# Designing a minibinder against NATD1

The target is Protein NATD1 from Boreoeutheria, possibly a single domain of it.

Target sequence: MAHAALPSALEQSGPIRVEHDRQRRQFSVRLNGCHDRAVLLYEYVGKRIVDLQHTEVPDAYRGRGIAKHLAKAALDFVVEEDLKAHLTCWYIQKYVKENPLPQYLERLQP

Starting binder: NPDERRVRRVGAEFYREGRRRLRRFLRRQGLEDTPRFRRLMARFDRSFLSFIDNMADYARHARPGERLSRREIRDGLRPGARMHVRVIEDLVRQ

Predicted complex (target, then binder):
Amino acid sequence: MAHAALPSALEQSGPIRVEHDRQRRQFSVRLNGCHDRAVLLYEYVGKRIVDLQHTEVPDAYRGRGIAKHLAKAALDFVVEEDLKAHLTCWYIQKYVKENPLPQYLERLQP
Amino acid sequence: NPDERRVRRVGAEFYREGRRRLRRFLRRQGLEDTPRFRRLMARFDRSFLSFIDNMADYARHARPGERLSRREIRDGLRPGARMHVRVIEDLVRQ
């Protein structure tokens, strides 16, 4: 089996890839090969209602747009699953303000 | 970073206000001195403090064209606190 190369803080300066773990209710980006992760956590607060709650990006990786990619992935999930959402995470609120797509806005709870 | 410090200072003010409002609401619901009261207060603490941390992190790393003004900080934090209280209130009212 070939060695996996473990590149820099963002994997090879390529596109940021977001993984969705439905069992853990989190979106994540692997950093530094897998040594670190940035995450966005959510919980169901009703049968078809999620609360997009918390984004954590390790200090060394902040300011690089990672939180924006996590927010987009979470909002796209809400749209794809036809859910309603509370946006208690500030990053996601900011993302929606900057990208006020109708399919996002119609699913937001106060 | 002065923007980060402002976010945390203003955030603390709205945190205290939101916490007082939430405690008052939960007391009216008869939850004072219950494990549920403690869990709901802790949930508010975690969620709104995380909100402040995220805004502070943005402010710390913002480029000059991305800086949050004093007004933008206040306009994010005041409604943010009310929303975080509202989510808890709605959970209880269910």

All structures here were computed, and every change in binding is a prediction rather than a measurement.

## Helix 2 and helix 3

The first design, F51→Y/Q94→W, came out far behind the starting binder in the prediction. F51, in binder helix 2, had nestled against the target's T88, C89, W90 and Q93, while Q94, at the binder's tail, only grazed target V45. The variant could not be placed reliably. An added hydroxyl may have crowded a snug site, but the bulky tryptophan could also have been responsible.

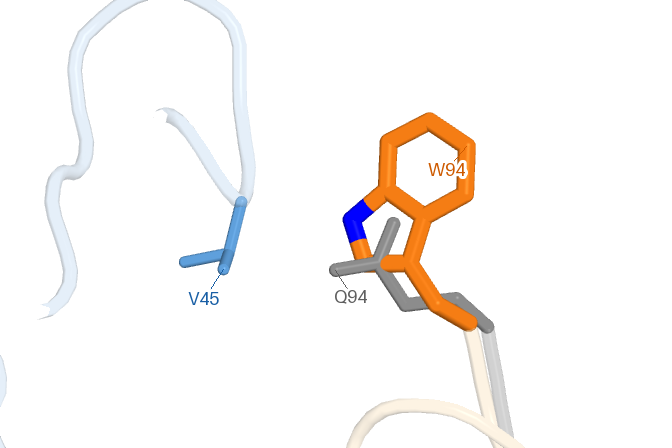
Q94→W near target V45, laid onto the earlier pose, with the old side chain gray, the new one orange and target residues blue. Dashes in these pictures mark polar contacts in a single prediction; the text follows the consensus of the predictions, so the two can differ.

P79→D, in helix 3, was superior by the score and became the running best. Neither residue touched the target steadily, and binder M83 lost its contact with target T88, so the contacts did not explain the gain. Proline lacks a backbone amide hydrogen, and removing it may have steadied the helix.

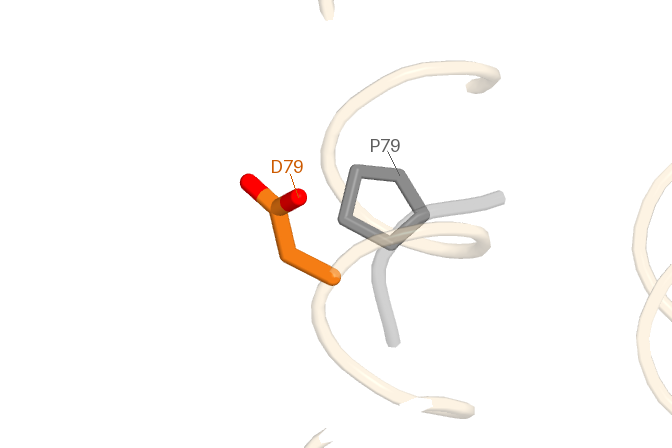
P79→D, with no target residue close enough to be drawn.

D75→E was predicted to be harmless but no help, and was not kept. This helix 3 position made no lasting target contact with either acid. Elsewhere, contacts shifted without net benefit, with binder M83 trading target H86 for L87.

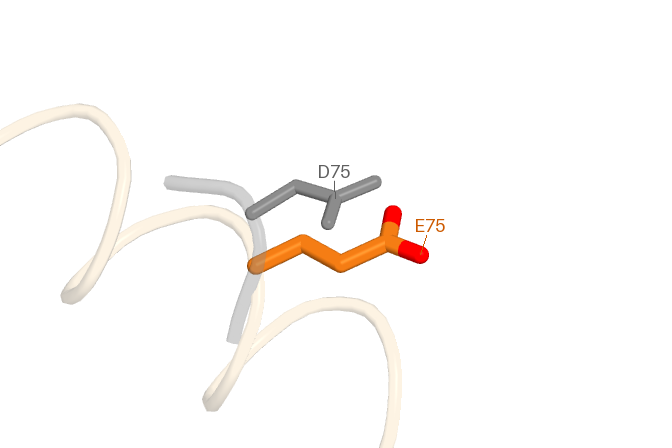
D75→E, with no target residue within drawing range.

The predicted effect of D57→H was strongly negative. In helix 2, the aspartate had formed a salt bridge with target R62, despite lying near the like-charged target D59. Histidine swapped that negative charge for a larger ring, and the complex no longer had a dependable model. Either size or charge could have mattered.

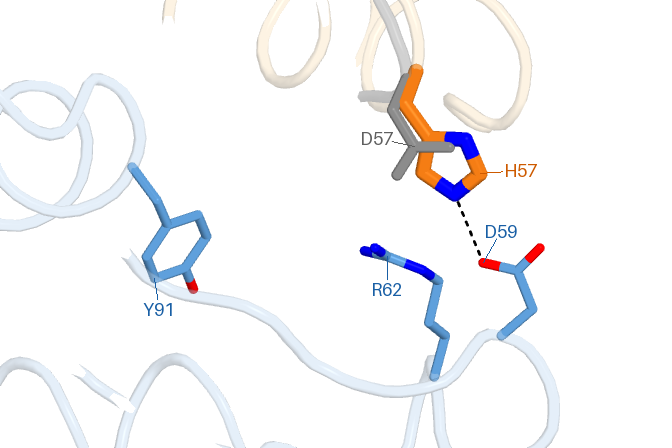
D57→H beside target D59, R62 and Y91.

## The binder's loop and the surface around target W90

L68→V came out level with the running best in the prediction and was set aside. The leucine, in a binder loop, had rested against target W90, which the shorter valine hardly reached. That hydrophobic contact seemed to contribute little.

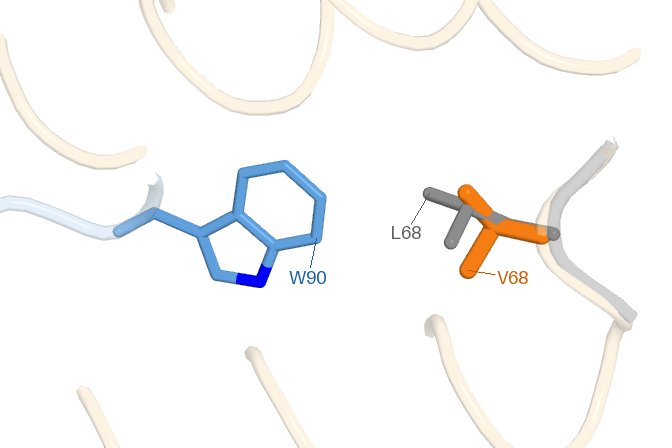
L68→V next to target W90.

For D57→E/R86→L, the predicted effect was neutral, and the pair was not kept. The longer acid at 57 lost the bridge to target R62 but also escaped target D59, which may have compensated. In helix 3, leucine preserved the arginine's contact with target P110 but could not hydrogen bond to its backbone. Neither polar link looked indispensable in this combination.

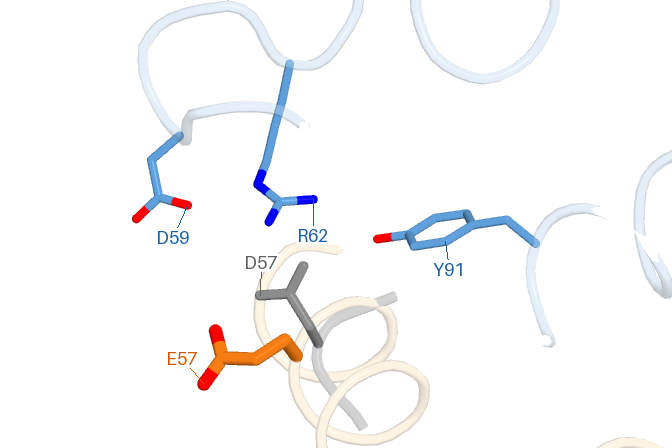
D57→E with target D59, R62 and Y91.

F51→L/D90→R was far inferior by the score, and its placement on the target was uncertain. Leucine removed the aromatic ring that had lain against target T88, C89, W90 and Q93. Arginine reversed the charge of a helix 3 residue that had hydrogen bonded to target H86. Both were plausible causes, and this design could not separate them.

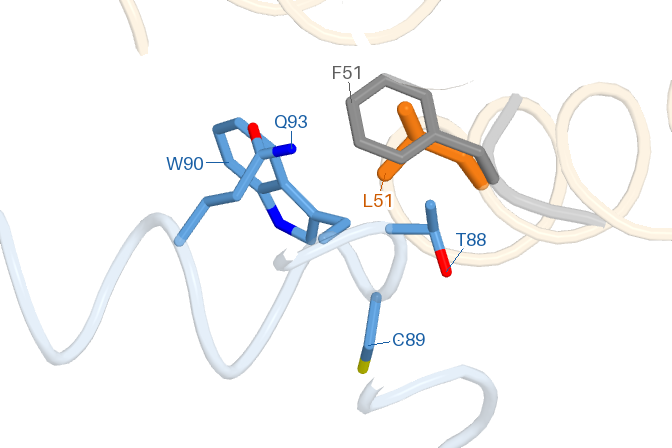
F51→L laid onto the earlier pose, with target T88, C89, W90 and Q93.

N54→S made no real difference to the prediction, so the running best stood. The helix 2 asparagine had leaned on target W90 and Y91, whereas serine only skimmed them and target T55. Filling that space was apparently optional.

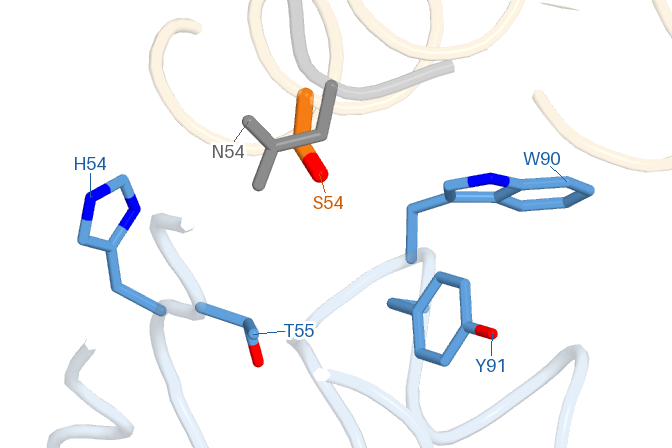
N54→S among target H54, T55, W90 and Y91.

## Along the target's strands

H84→Y was predicted to be very harmful. From helix 3, the histidine had sat against target T88 and hydrogen bonded to its backbone. With tyrosine, no trustworthy binding arrangement emerged. The larger ring probably could not fit the same space while placing a donor where the backbone needed one.

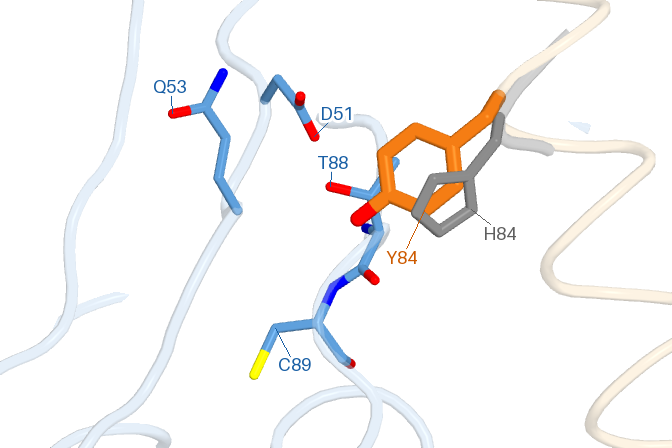
H84→Y laid onto the earlier pose, near target D51, Q53, T88 and C89.

With Q94→R, the design finished neither ahead nor behind in the prediction and was dropped. The terminal glutamine's hydrogen bond to the backbone of target V45 gave way to a glancing contact, while binder R43 gained a salt bridge with target D51. The tail seemed able to accept another long polar residue.

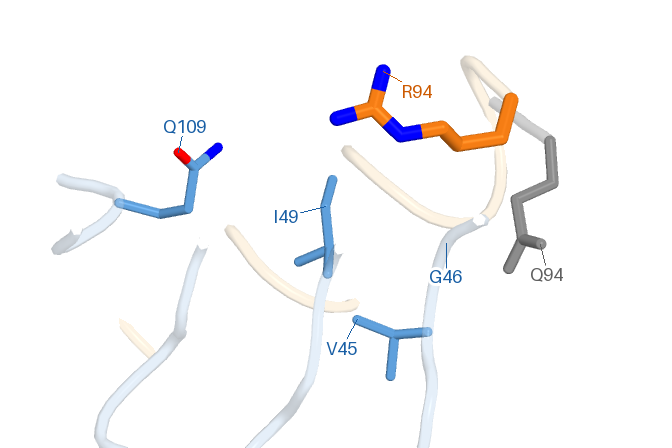
Q94→R with target V45, G46, I49 and Q109.

The predicted effect of S50→V/L91→G was negative. Valine in helix 2 still touched target H54 but lacked serine's hydroxyl for a hydrogen bond. Glycine in helix 3 gave up leucine's hydrophobic contact with target V45. The salt bridge from binder R43 to target E43 also vanished, as did contacts from binder M83 and D90 to target H86. This suggested a wider loosening, though neither replacement could be singled out.

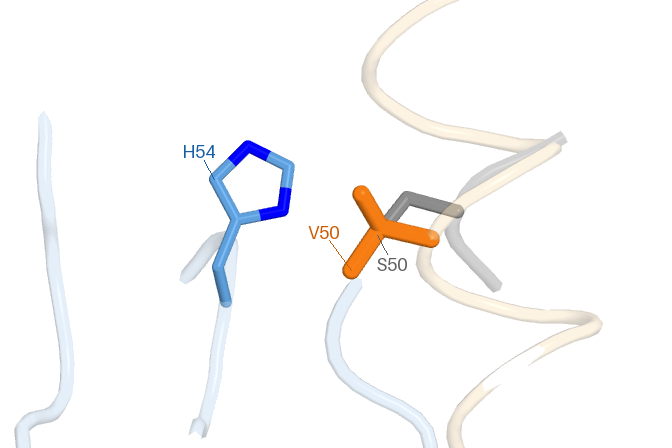
S50→V beside target H54.

L68→F/R86→N came out behind in the prediction. Phenylalanine still lay against target W90, and asparagine retained the hydrogen bond to the backbone of target P110, though not arginine's close fit against that residue. These modest contact changes left the cause unclear.

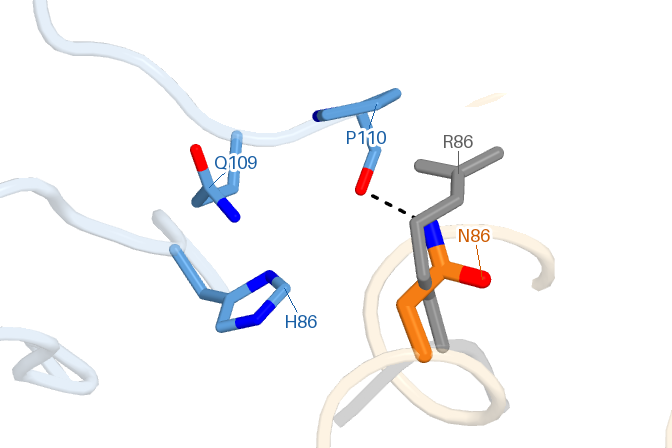
R86→N near target H86, Q109 and P110.

## Around target H86 and the W90 helix

N54→G/M83→S was far superior by the score and became the running best. Both side chains shrank. Glycine only brushed target W90, where asparagine had pressed on W90 and Y91. In helix 3, methionine's contact with target H86 gave way to serine's light touches on H86, L87, T88 and Q93. Binder D57 also no longer sat near target D59. Less bulk may have let the helices settle more comfortably, but neither replacement was tested alone.

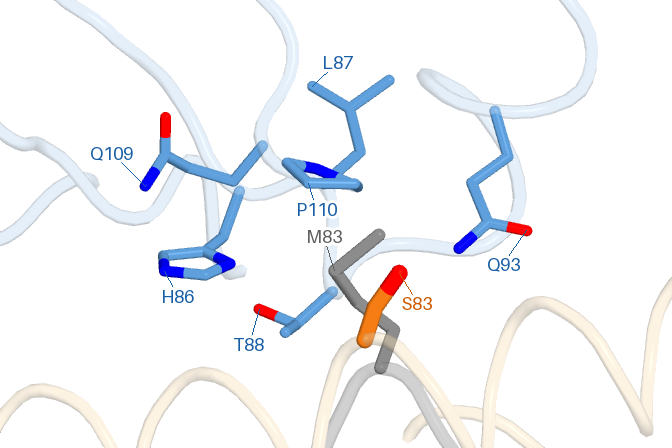
M83→S with target H86, L87, T88, Q93, Q109 and P110.

F51→R/Q94→R was predicted to be severely harmful. Arginine at 51 reached target W90 and hydrogen bonded to Q93, but lost the phenylalanine's contacts with T88 and C89. Position 94 touched target G46 both before and after. Since Q94→R alone had been neutral in an earlier running best, the likelier cause was a flexible, charged chain taking the aromatic ring's place.

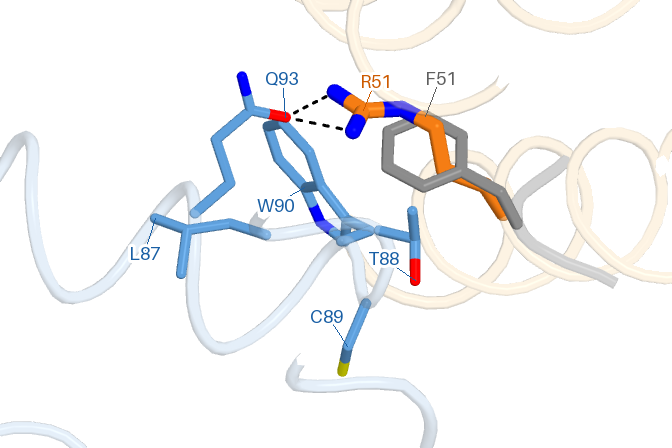
F51→R against target L87, T88, C89, W90 and Q93.

D57→N/D79→E was inferior by the score. Uncharged asparagine lost the salt bridge to target R62 and only grazed target Y91. Binder D79 had by now acquired a salt bridge with target K97, but the longer glutamate lay against target Q93 instead. Losing either charge pair, or both, could have accounted for the decline.

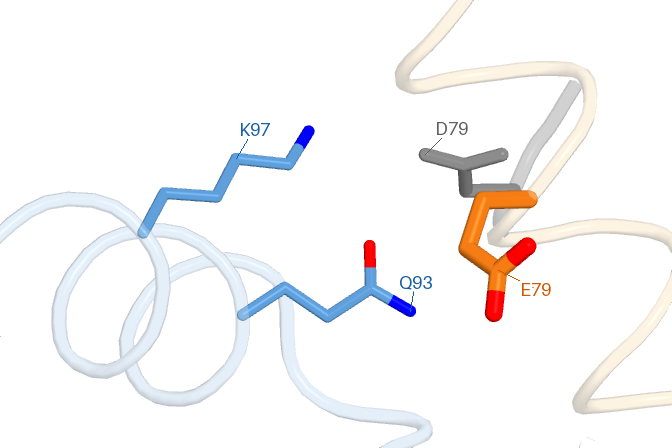
D79→E near target Q93 and K97.

The prediction put D57→T/G80→E far behind, with no convincing model of the complex. Threonine removed the charge that had paired with target R62 and brought a branched side chain less suited to a helix. Glutamate added bulk and charge in helix 3, where glycine had just reached target Q93. Crowding there was possible, but the two effects could not be separated.

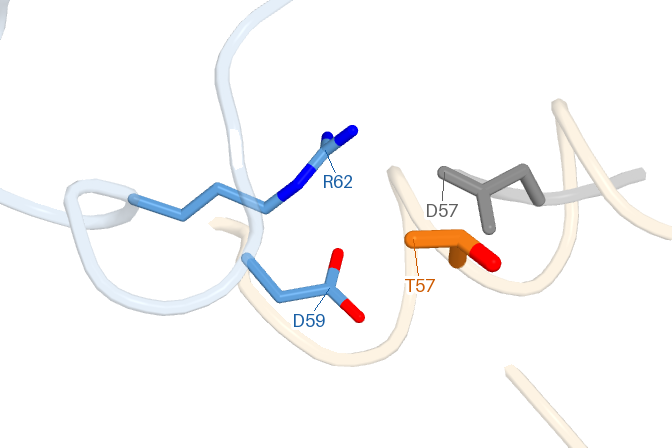
D57→T with target D59 and R62.

H61→Q/G76→M had a positive predicted effect and was carried forward as the running best. In helix 2, glutamine turned histidine's faint contact with target R62 into a hydrogen bond. In helix 3, glycine had hovered near target W90, Q93 and K97, while methionine settled against W90, K94 and K97. Its flexible, nonpolar chain plausibly suited the indole ring and the lysines' hydrocarbon stems, though the credit belonged to the pair. Binder Y58 gained contact with target W90, and binder D90 with target V45. The loss of binder D57's bridge to R62 and binder L68's contact with W90 did not prevent the gain.

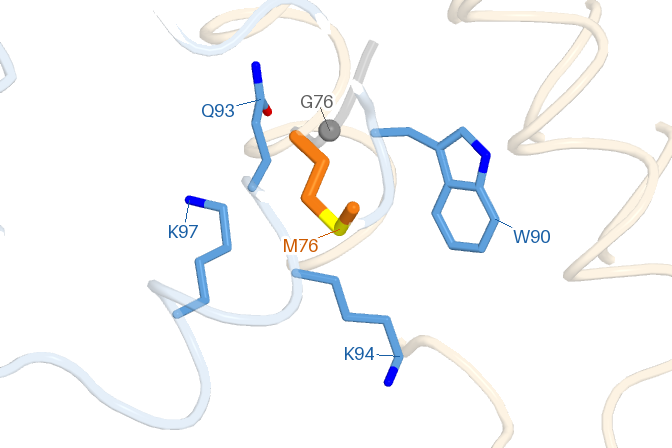
G76→M among target W90, Q93, K94 and K97.

D75→E/R86→Y came out well behind in the prediction, by a large margin. Glutamate turned a faint contact with target K97 into a salt bridge, and tyrosine kept arginine's contact with target H86 while adding P110. The added contacts did not explain the loss. D75→E had been harmless earlier, which cast suspicion on the rigid tyrosine, although the surroundings had since changed.

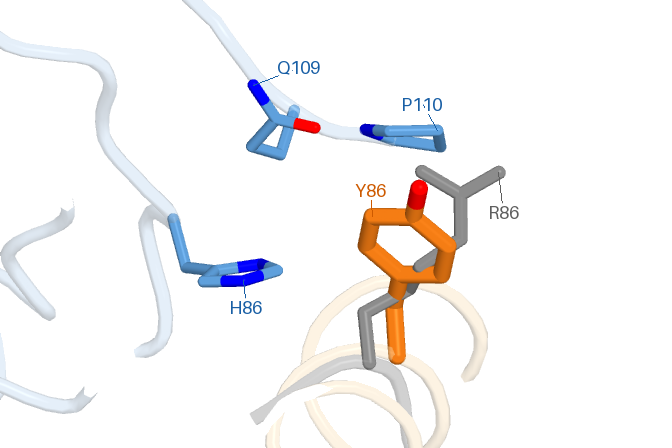
R86→Y beside target H86, Q109 and P110.

## The whole interface

The best design overall combined N54→G/H61→Q/G76→M/P79→D/M83→S. It was far superior to the starting binder by the score, and its interface was modelled with confidence.

Final binder: NPDERRVRRVGAEFYREGRRRLRRFLRRQGLEDTPRFRRLMARFDRSFLSFIDGMADYARQARPGERLSRREIRDMLRDGARSHVRVIEDLVRQ

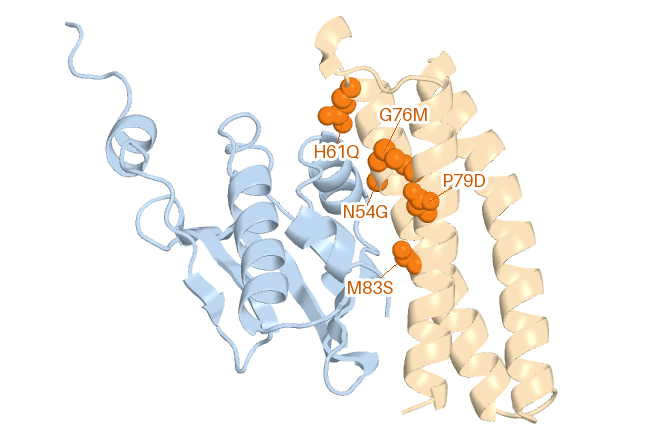
The final complex, with the target pale blue, the binder pale orange and side chains that differ from the start shown as orange spheres.

## What NATD1 wants from a binder

The predictions favored aromatic and nonpolar cover for the target's T88 to K97 stretch. Binder F51 lay against T88, C89, W90 and Q93, with binder M55, Y58 and M76 around W90. Binder H84 supplied a compact hydrogen bonding ring at the backbone of T88. Along the target's strands, binder V87 and L91 gave nonpolar contact with D51 and V45 respectively.

Polar partners completed the modelled interface: binder R43 for target E43, Q61 for target R62, D79 for target K97 and D90 for target H86. Small residues at binder 54 and 83 were favored as a pair. At binder 57, only designs with an acid held their ground, even though the salt bridge itself proved dispensable.

The predictions argued most directly against tyrosine at binder 84 and histidine at 57. Every design that replaced F51 also fell far behind, though each carried a second replacement. Evidence from paired replacements likewise counselled against glutamate at binder 80, tyrosine at 86 and glycine at 91.